# Mutating a minibinder against a Hyphomicrobium phasin domain-containing protein

Target: MIMTHKPTPPVQDFGAIEAQAKATMESWMAMQRPMFTMMTEINGRLIDQAFRVNKAWLGFMGRCIEHEIEATRRLMGCRNVNDFVTTYRDVVDTAQREVRVEVEQLSQLNRDVAGETVAAFRESFEEAAQELRH

Starting minibinder: MNSSFSSPFLFRFFIFLKFVVQMLRPFIEEAAKKGDDSIELLQEFIKEIKENVKKFKKENKGFLSKEQKEKIESLEKELDSPLEILKKAEKD

Folding the sequences together gives this model.
């Protein structure tokens, strides 16, 4: 299971959304493995944080699929070319905006979890260091 | 396996575009038959889709399998025939 893919530069409207989501997803996956390795024996709270991150990413994927289904329904309901083209552009613009917002929220969650993990290790280190003084 | 997971997610945009092209076919046929104002709008829209497919392929080259690249290239070529049909109808 190797995560060595490089992010691809954004395509105009659609590839940019997917490229951004992919880069954030790869960052999330890289963080999850060390967390599981470190935490499996020691702290259920950190395991809960790993599940929190996984749940958020699965929710994001589900919402993307729901958007695609709704977009398809809207496009199939169009009566004429003008309506079809207008609807297509609206669907794409809405998707870009919503994905951008969600990817930012997921990136913030990844940063929050990483910061909480570092703080937990710093606390353990400080406790160990205090014991060694005397 | 992470490549497989990421690749299907990215490829869903292509599948959506392919579906959009299929839904356009009745509109293309009707516009070509009537020779109405929508011919120009359809030509511009198909060119827009074609440019987006080309950019998607270029921007995601490293994340697409050979099979996926071939399917994307097929869609690019499939868009040429509707443009020719609309071009002929515009002359009338």

All structures and binding effects here were computed, and none has been tested experimentally.

## L10Q/F11M/M23W/K55Q

In the starting design, the first reference, Met23 packed against target Leu75, Met76 and Phe84. Leu10 touched target Glu18, Lys55 touched target Gln12, and Phe11 had no steady partner. The mutant scored far below the reference, with no reliable binding mode. Tryptophan may have been too bulky at 23, though it was not tested alone.

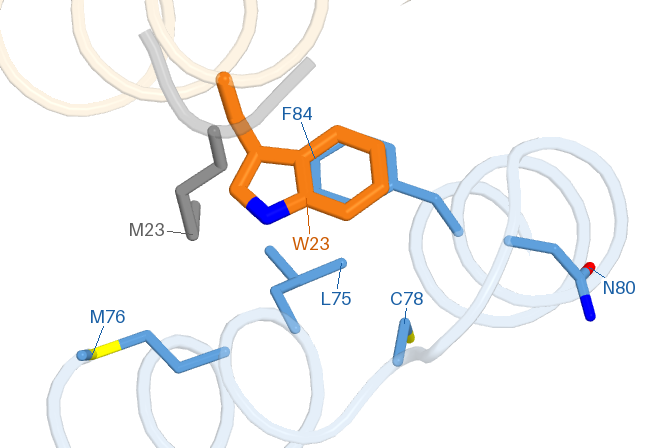
M23W near target Leu75, Met76 and Phe84, with the old side chain gray, the new one orange and target residues blue. In every panel, a dashed line is a polar contact in that particular model; the text goes by what most predictions agree on, which may be fewer bonds.

## P8F/R12L

In the binder's first helix, Pro8 made no steady contact, while Arg12 lay against target Ile65 and formed a salt bridge with Glu68. Predicted binding improved, and this mutant became the reference. The binder shifted: Phe8 packed on target Met61, Cys64 and Ile65, Leu12 on Cys64 and Glu68, and Phe5 reached Trp57. Covering this largely nonpolar patch probably outweighed losing the salt bridge.

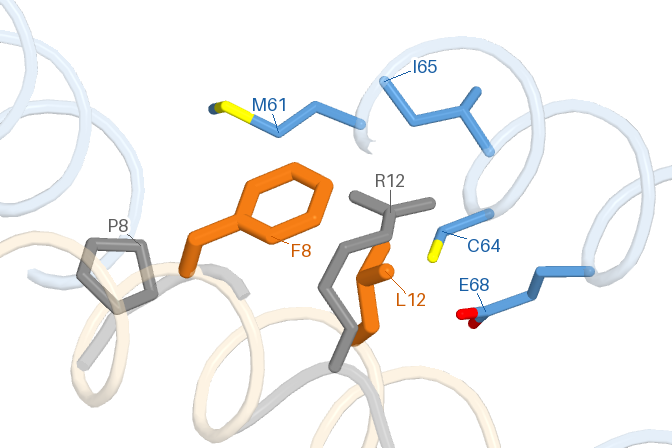
P8F/R12L beside target Met61, Cys64, Ile65 and Glu68, with the old binder overlaid on the new pose.

## L41T/N52D

In the second helix, Leu41 touched target Val81 and Asn82, and Asn52 hydrogen-bonded to target Tyr88. Predicted binding was essentially unchanged, so the reference stayed. Thr41 kept only the Val81 contact and Asp52 retained the hydrogen bond, suggesting some latitude at both positions.

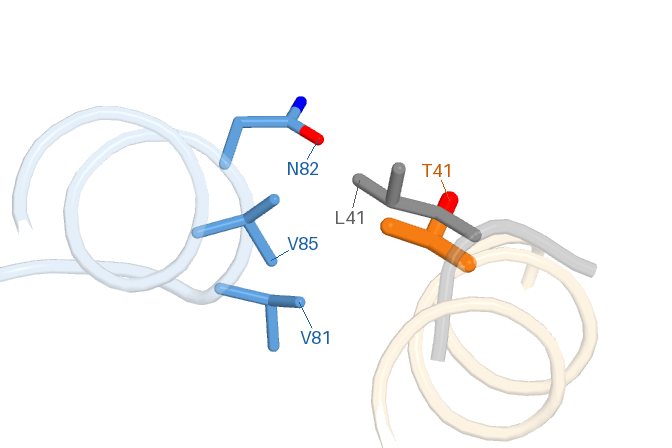
L41T beside target Val81, Asn82 and Val85.

## L24V/F45W/N52W/E78S

Leu24 and Phe45 shared target Phe84, with Phe45 also covering Val85 and Tyr88. Asn52 bonded to that tyrosine, and Glu78, in the third helix, had no steady partner. Predicted binding fell sharply, and no dependable pose emerged. Two tryptophans may have crowded the surface around target Tyr88.

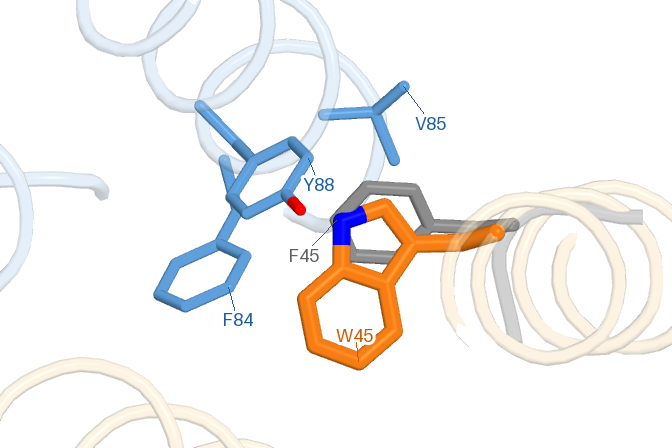
F45W overlaid on the reference pose beside target Phe84, Val85 and Tyr88.

## F5Y/S7N/F8W/L24Y

Phe5 rested on target Trp57 and Met61, Phe8 on Met61, Cys64 and Ile65, and Leu24 on Phe84. Ser7 had no lasting contact. This mutant scored well below the reference. Tyr5 added a hydrogen bond to target Asn54 and Tyr24 still met Phe84, but Trp8 and Leu12 both lost target Cys64. Larger rings may have fitted less closely, although these modest contact changes hardly explain so large a drop.

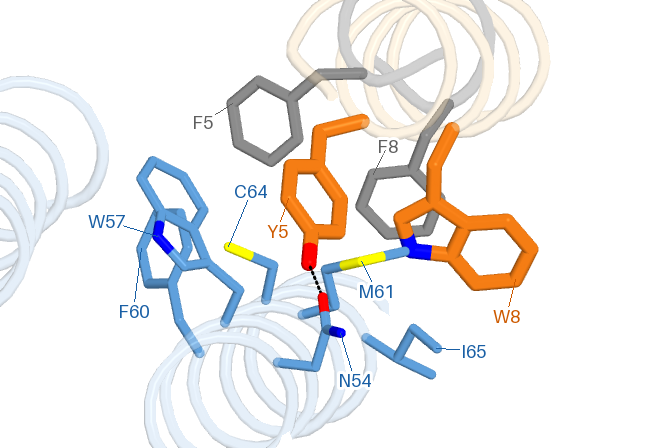
F5Y/F8W near target Asn54, Trp57, Met61, Cys64 and Ile65.

## F8I/F45Y/E48M/I49M

Phe8 covered the target's Met61 patch, Phe45 and Ile49 packed on target Tyr88, and Glu48 formed a salt bridge with target Arg89. Predicted binding was greatly reduced, leaving the pose uncertain. Losing the ring at 8, adding a hydroxyl at 45 or removing the charge at 48 could each have contributed.

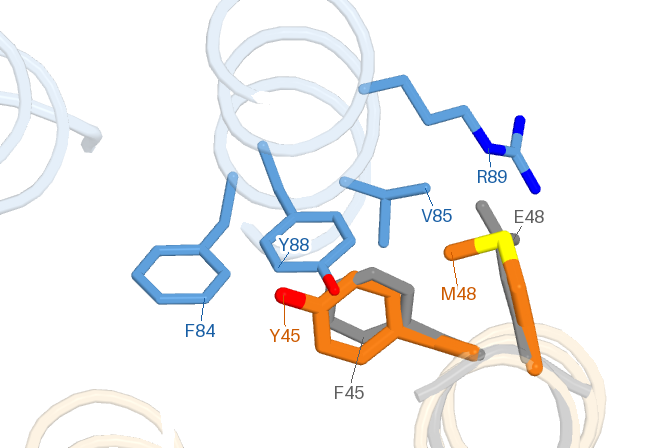
F45Y/E48M overlaid on the reference pose near target Phe84, Val85, Tyr88 and Arg89.

## F8H/L12V/K18L/K71T

Phe8 and Leu12 flanked target Cys64, whereas Lys18 and Lys71 had no steady target contacts. The result scored far below the reference. His8 retained only target Met61, Val12 retained only Glu68, and Asn52 lost its bond to target Tyr88. A more polar ring and a shorter side chain probably covered the nonpolar patch less well.

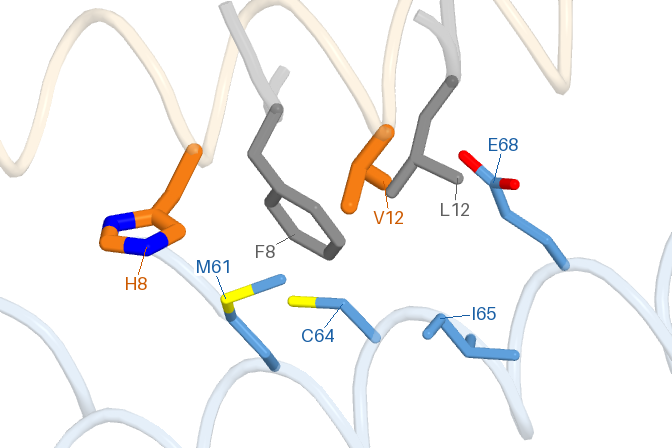
F8H/L12V beside target Met61, Cys64, Ile65 and Glu68.

## M1R/R25K/S38P/L41M

Met1 grazed target Trp57, Ser38 grazed Val81, and Leu41 packed on Val81 and Asn82. Arg25 had no regular partner. Predicted binding dropped steeply, and the binder could not be placed reliably. Proline lacks a backbone NH for helical hydrogen bonding, so Pro38 may have disturbed the second helix.

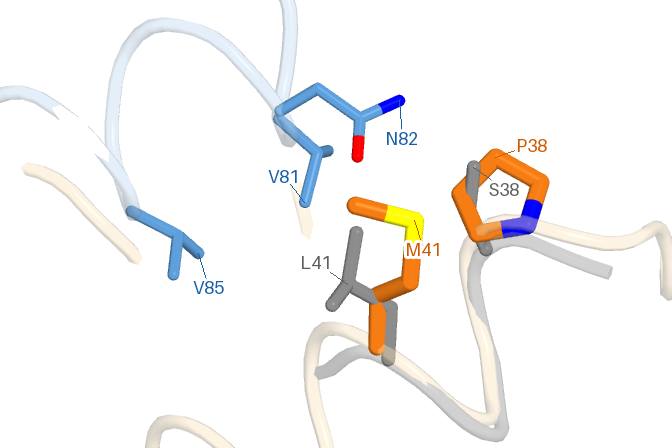
S38P/L41M overlaid on the reference pose near target Val81, Asn82 and Val85.

## S4F/F9L/F19P/K71Q

Phe9 touched target Phe60 and Cys64, and Phe19 spanned Thr72, Leu75 and Met76. Ser4 and Lys71 made no steady contacts. The mutant scored below the reference. In a shifted pose, Phe4 reached target Met61, but Leu9 and Pro19 had no stable partners. Proline in the middle of the first helix was a plausible cause, removing a ring and possibly bending the backbone.

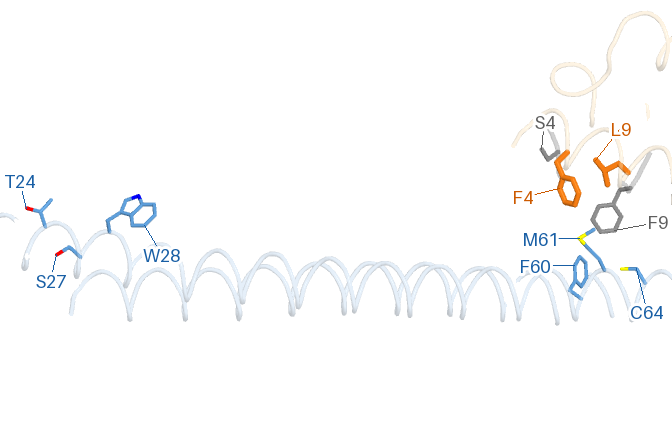
S4F/F9L near target Phe60, Met61 and Cys64.

## L42W/I49L

Leu42 sat against target Val81, and Ile49 against target Tyr88. Predicted binding was reduced. Leu49 kept its partner and Trp42 added target Phe84, but the binder moved, separating Phe27 from target Val81 and breaking Asn52's hydrogen bond. The tryptophan may have gained its contact by displacing its neighbors.

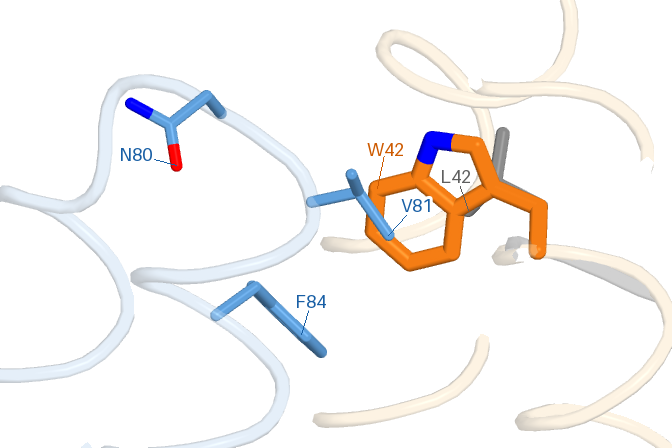
L42W beside target Asn80, Val81 and Phe84, with the old binder overlaid on the new pose.

## F11Q/F16K/F19V/M23F

Phe16 packed on target Leu75, Tyr88 and Val91, Phe19 on Thr72, Leu75 and Met76, and Met23 on Met76 and Phe84. Phe11 lacked a steady partner. This combination scored below the reference. The pose shifted, with Lys16 trading its packing for a salt bridge to target Glu68, Val19 keeping only Thr72, and Phe23 adding Leu75. The new charge pair apparently could not make up for the lost aromatic packing.

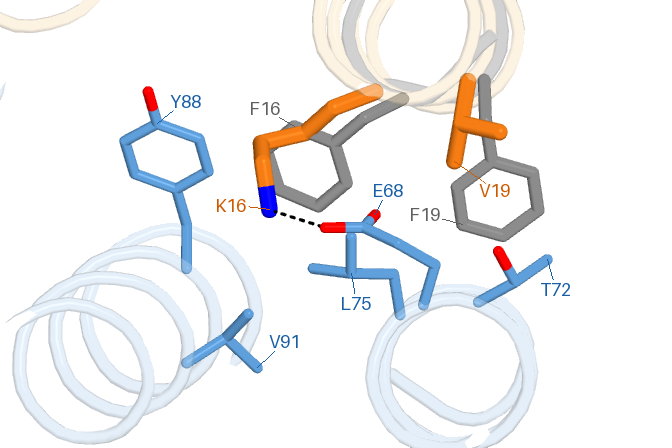
F16K/F19V near target Glu68, Thr72, Leu75, Tyr88 and Val91, with the old binder overlaid on the new pose.

## F19Y/I49V

Phe19 lay across target Thr72, Leu75 and Met76, while Ile49 met target Tyr88. The mutant scored about level with the reference, which was retained. Tyr19 touched only target Thr72, but Met23 picked up Leu75, perhaps compensating. Val49 still reached target Tyr88, so a smaller branched side chain seemed sufficient.

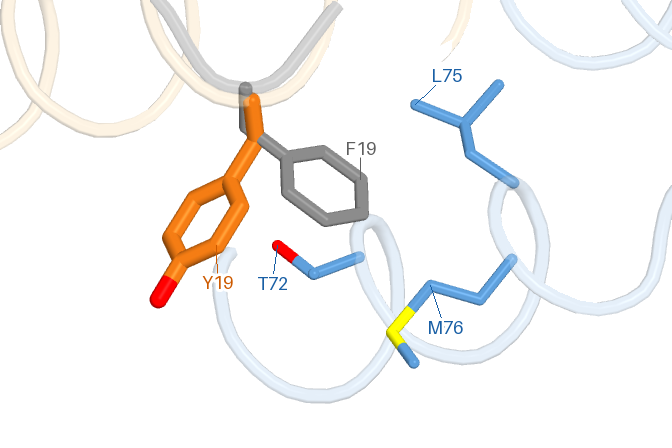
F19Y beside target Thr72, Leu75 and Met76.

## F8Y/L12N/Q22W/E48P

Phe8 and Leu12 covered the surface around target Cys64, Glu48 paired with target Arg89, and Gln22 had no steady contact. Predicted binding was much reduced. The binder shifted, with Tyr8 hydrogen-bonding to the backbone of target Met61 and Asn12 to Glu68, but neither touched Cys64. Pro48 lost the salt bridge and may have distorted its helix. The added hydrogen bonds seemed a poor exchange.

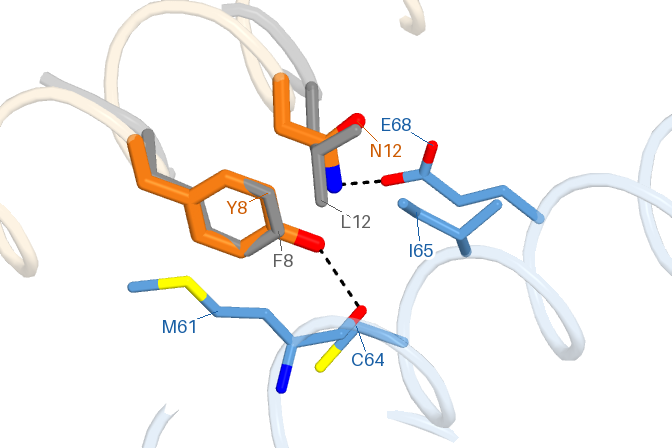
F8Y/L12N beside target Met61, Cys64, Ile65 and Glu68.

## F9L/I15T/L17M/R25E

Phe9 packed on target Phe60 and Cys64, and Ile15 only brushed Glu68. Leu17 and Arg25 had no consistent partners. The mutant scored above the reference and replaced it. Thr15 hydrogen-bonded to target Glu68, Met17 reached Tyr88, Leu9 kept Phe60, and Glu25 made no steady contact. A hydroxyl beside the carboxylate and a flexible chain against the tyrosine plausibly helped, though neither was tested alone.

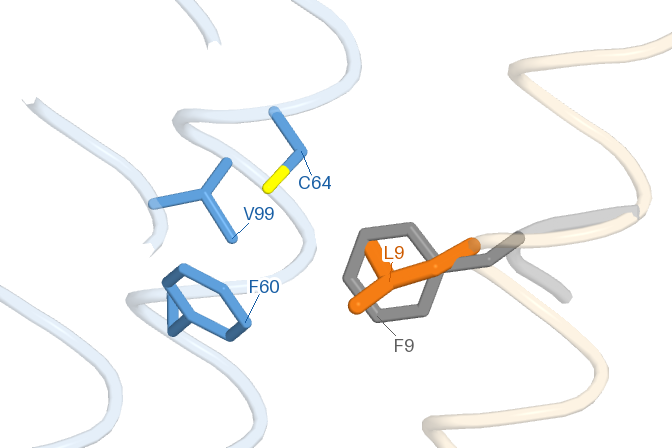
F9L near target Phe60, Cys64 and Val99.

## L9E/F16D

Leu9 touched target Phe60, and Phe16 packed against target Leu75, Tyr88 and Val91. Predicted binding fell far below that of the new reference. Glu9 lost its contact, Asp16 sat near the like charge of target Glu68, and the shifted pose broke Thr15's hydrogen bond. Repulsion probably compounded the loss of hydrophobic packing.

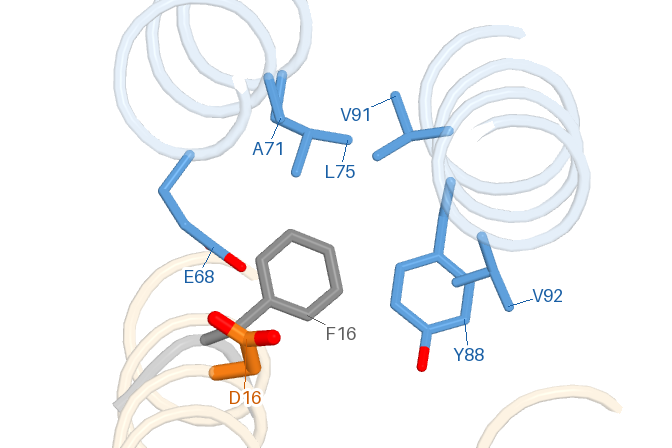
F16D near target Glu68, Leu75, Tyr88 and Val91.

## F8R/L24K/F27I/E48K

Phe8 occupied the target's Met61 patch, Leu24 touched target Phe84, and Phe27 covered Asn80, Val81 and Phe84. Glu48 paired with target Arg89. The mutant scored far below the reference and had no trustworthy pose. Charges at two hydrophobic contacts, plus a lysine facing Arg89, were likely liabilities.

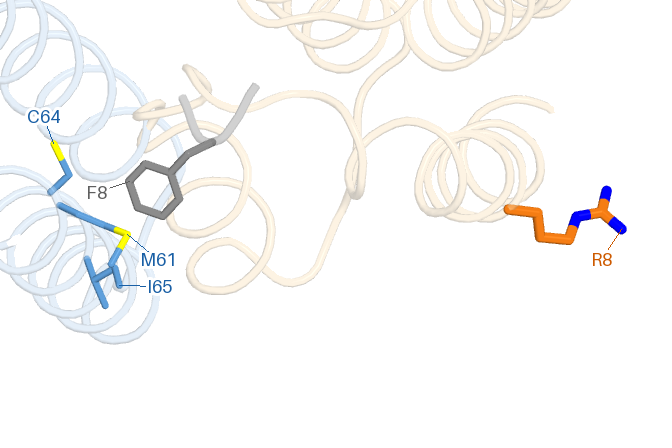
F8R overlaid on the reference pose beside target Met61, Cys64 and Ile65.

## The final design and what the target favors

The best design combined P8F/R12L with F9L/I15T/L17M/R25E. It scored far above the start, with a confidently modeled interface.

Final sequence: MNSSFSSFLLFLFFTFMKFVVQMLEPFIEEAAKKGDDSIELLQEFIKEIKENVKKFKKENKGFLSKEQKEKIESLEKELDSPLEILKKAEKD

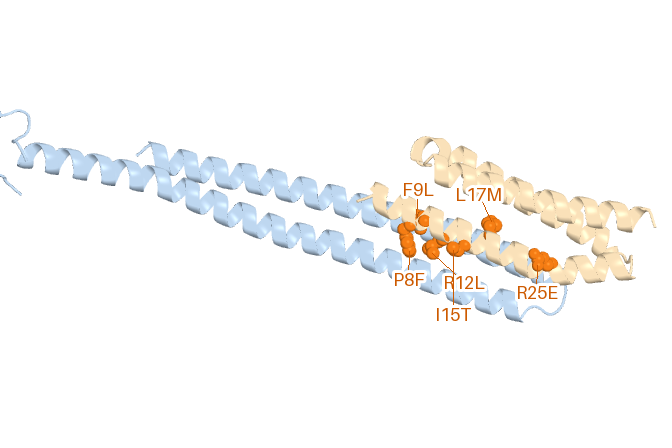
The final complex, with the target pale blue, the binder pale orange and side chains that differ from the start as orange spheres.

The predictions favored broad hydrophobic coverage, although grouped mutations left individual contributions uncertain. Binder Phe5, Phe8, Leu9 and Leu12 covered the target from Trp57 to Ile65, and every mutant that replaced Phe8 scored far lower. Binder Phe16, Met17 and Phe19 served the surface around target Leu75 and Tyr88. Binder Val20, Met23, Leu24, Phe27 and Phe45 surrounded target Phe84, with Leu42 on neighboring Val81.

Favored polar contacts supplemented this packing: binder Thr15 with target Glu68, Glu48 with target Arg89, and Asn52 or Asp52 with target Tyr88. The binder also tolerated Thr41, Tyr19 and Val49. The predictions argued against helical prolines, tryptophans at already packed positions, charges at 8, 16 or 24, and giving up nonpolar contact to gain a hydrogen bond or salt bridge.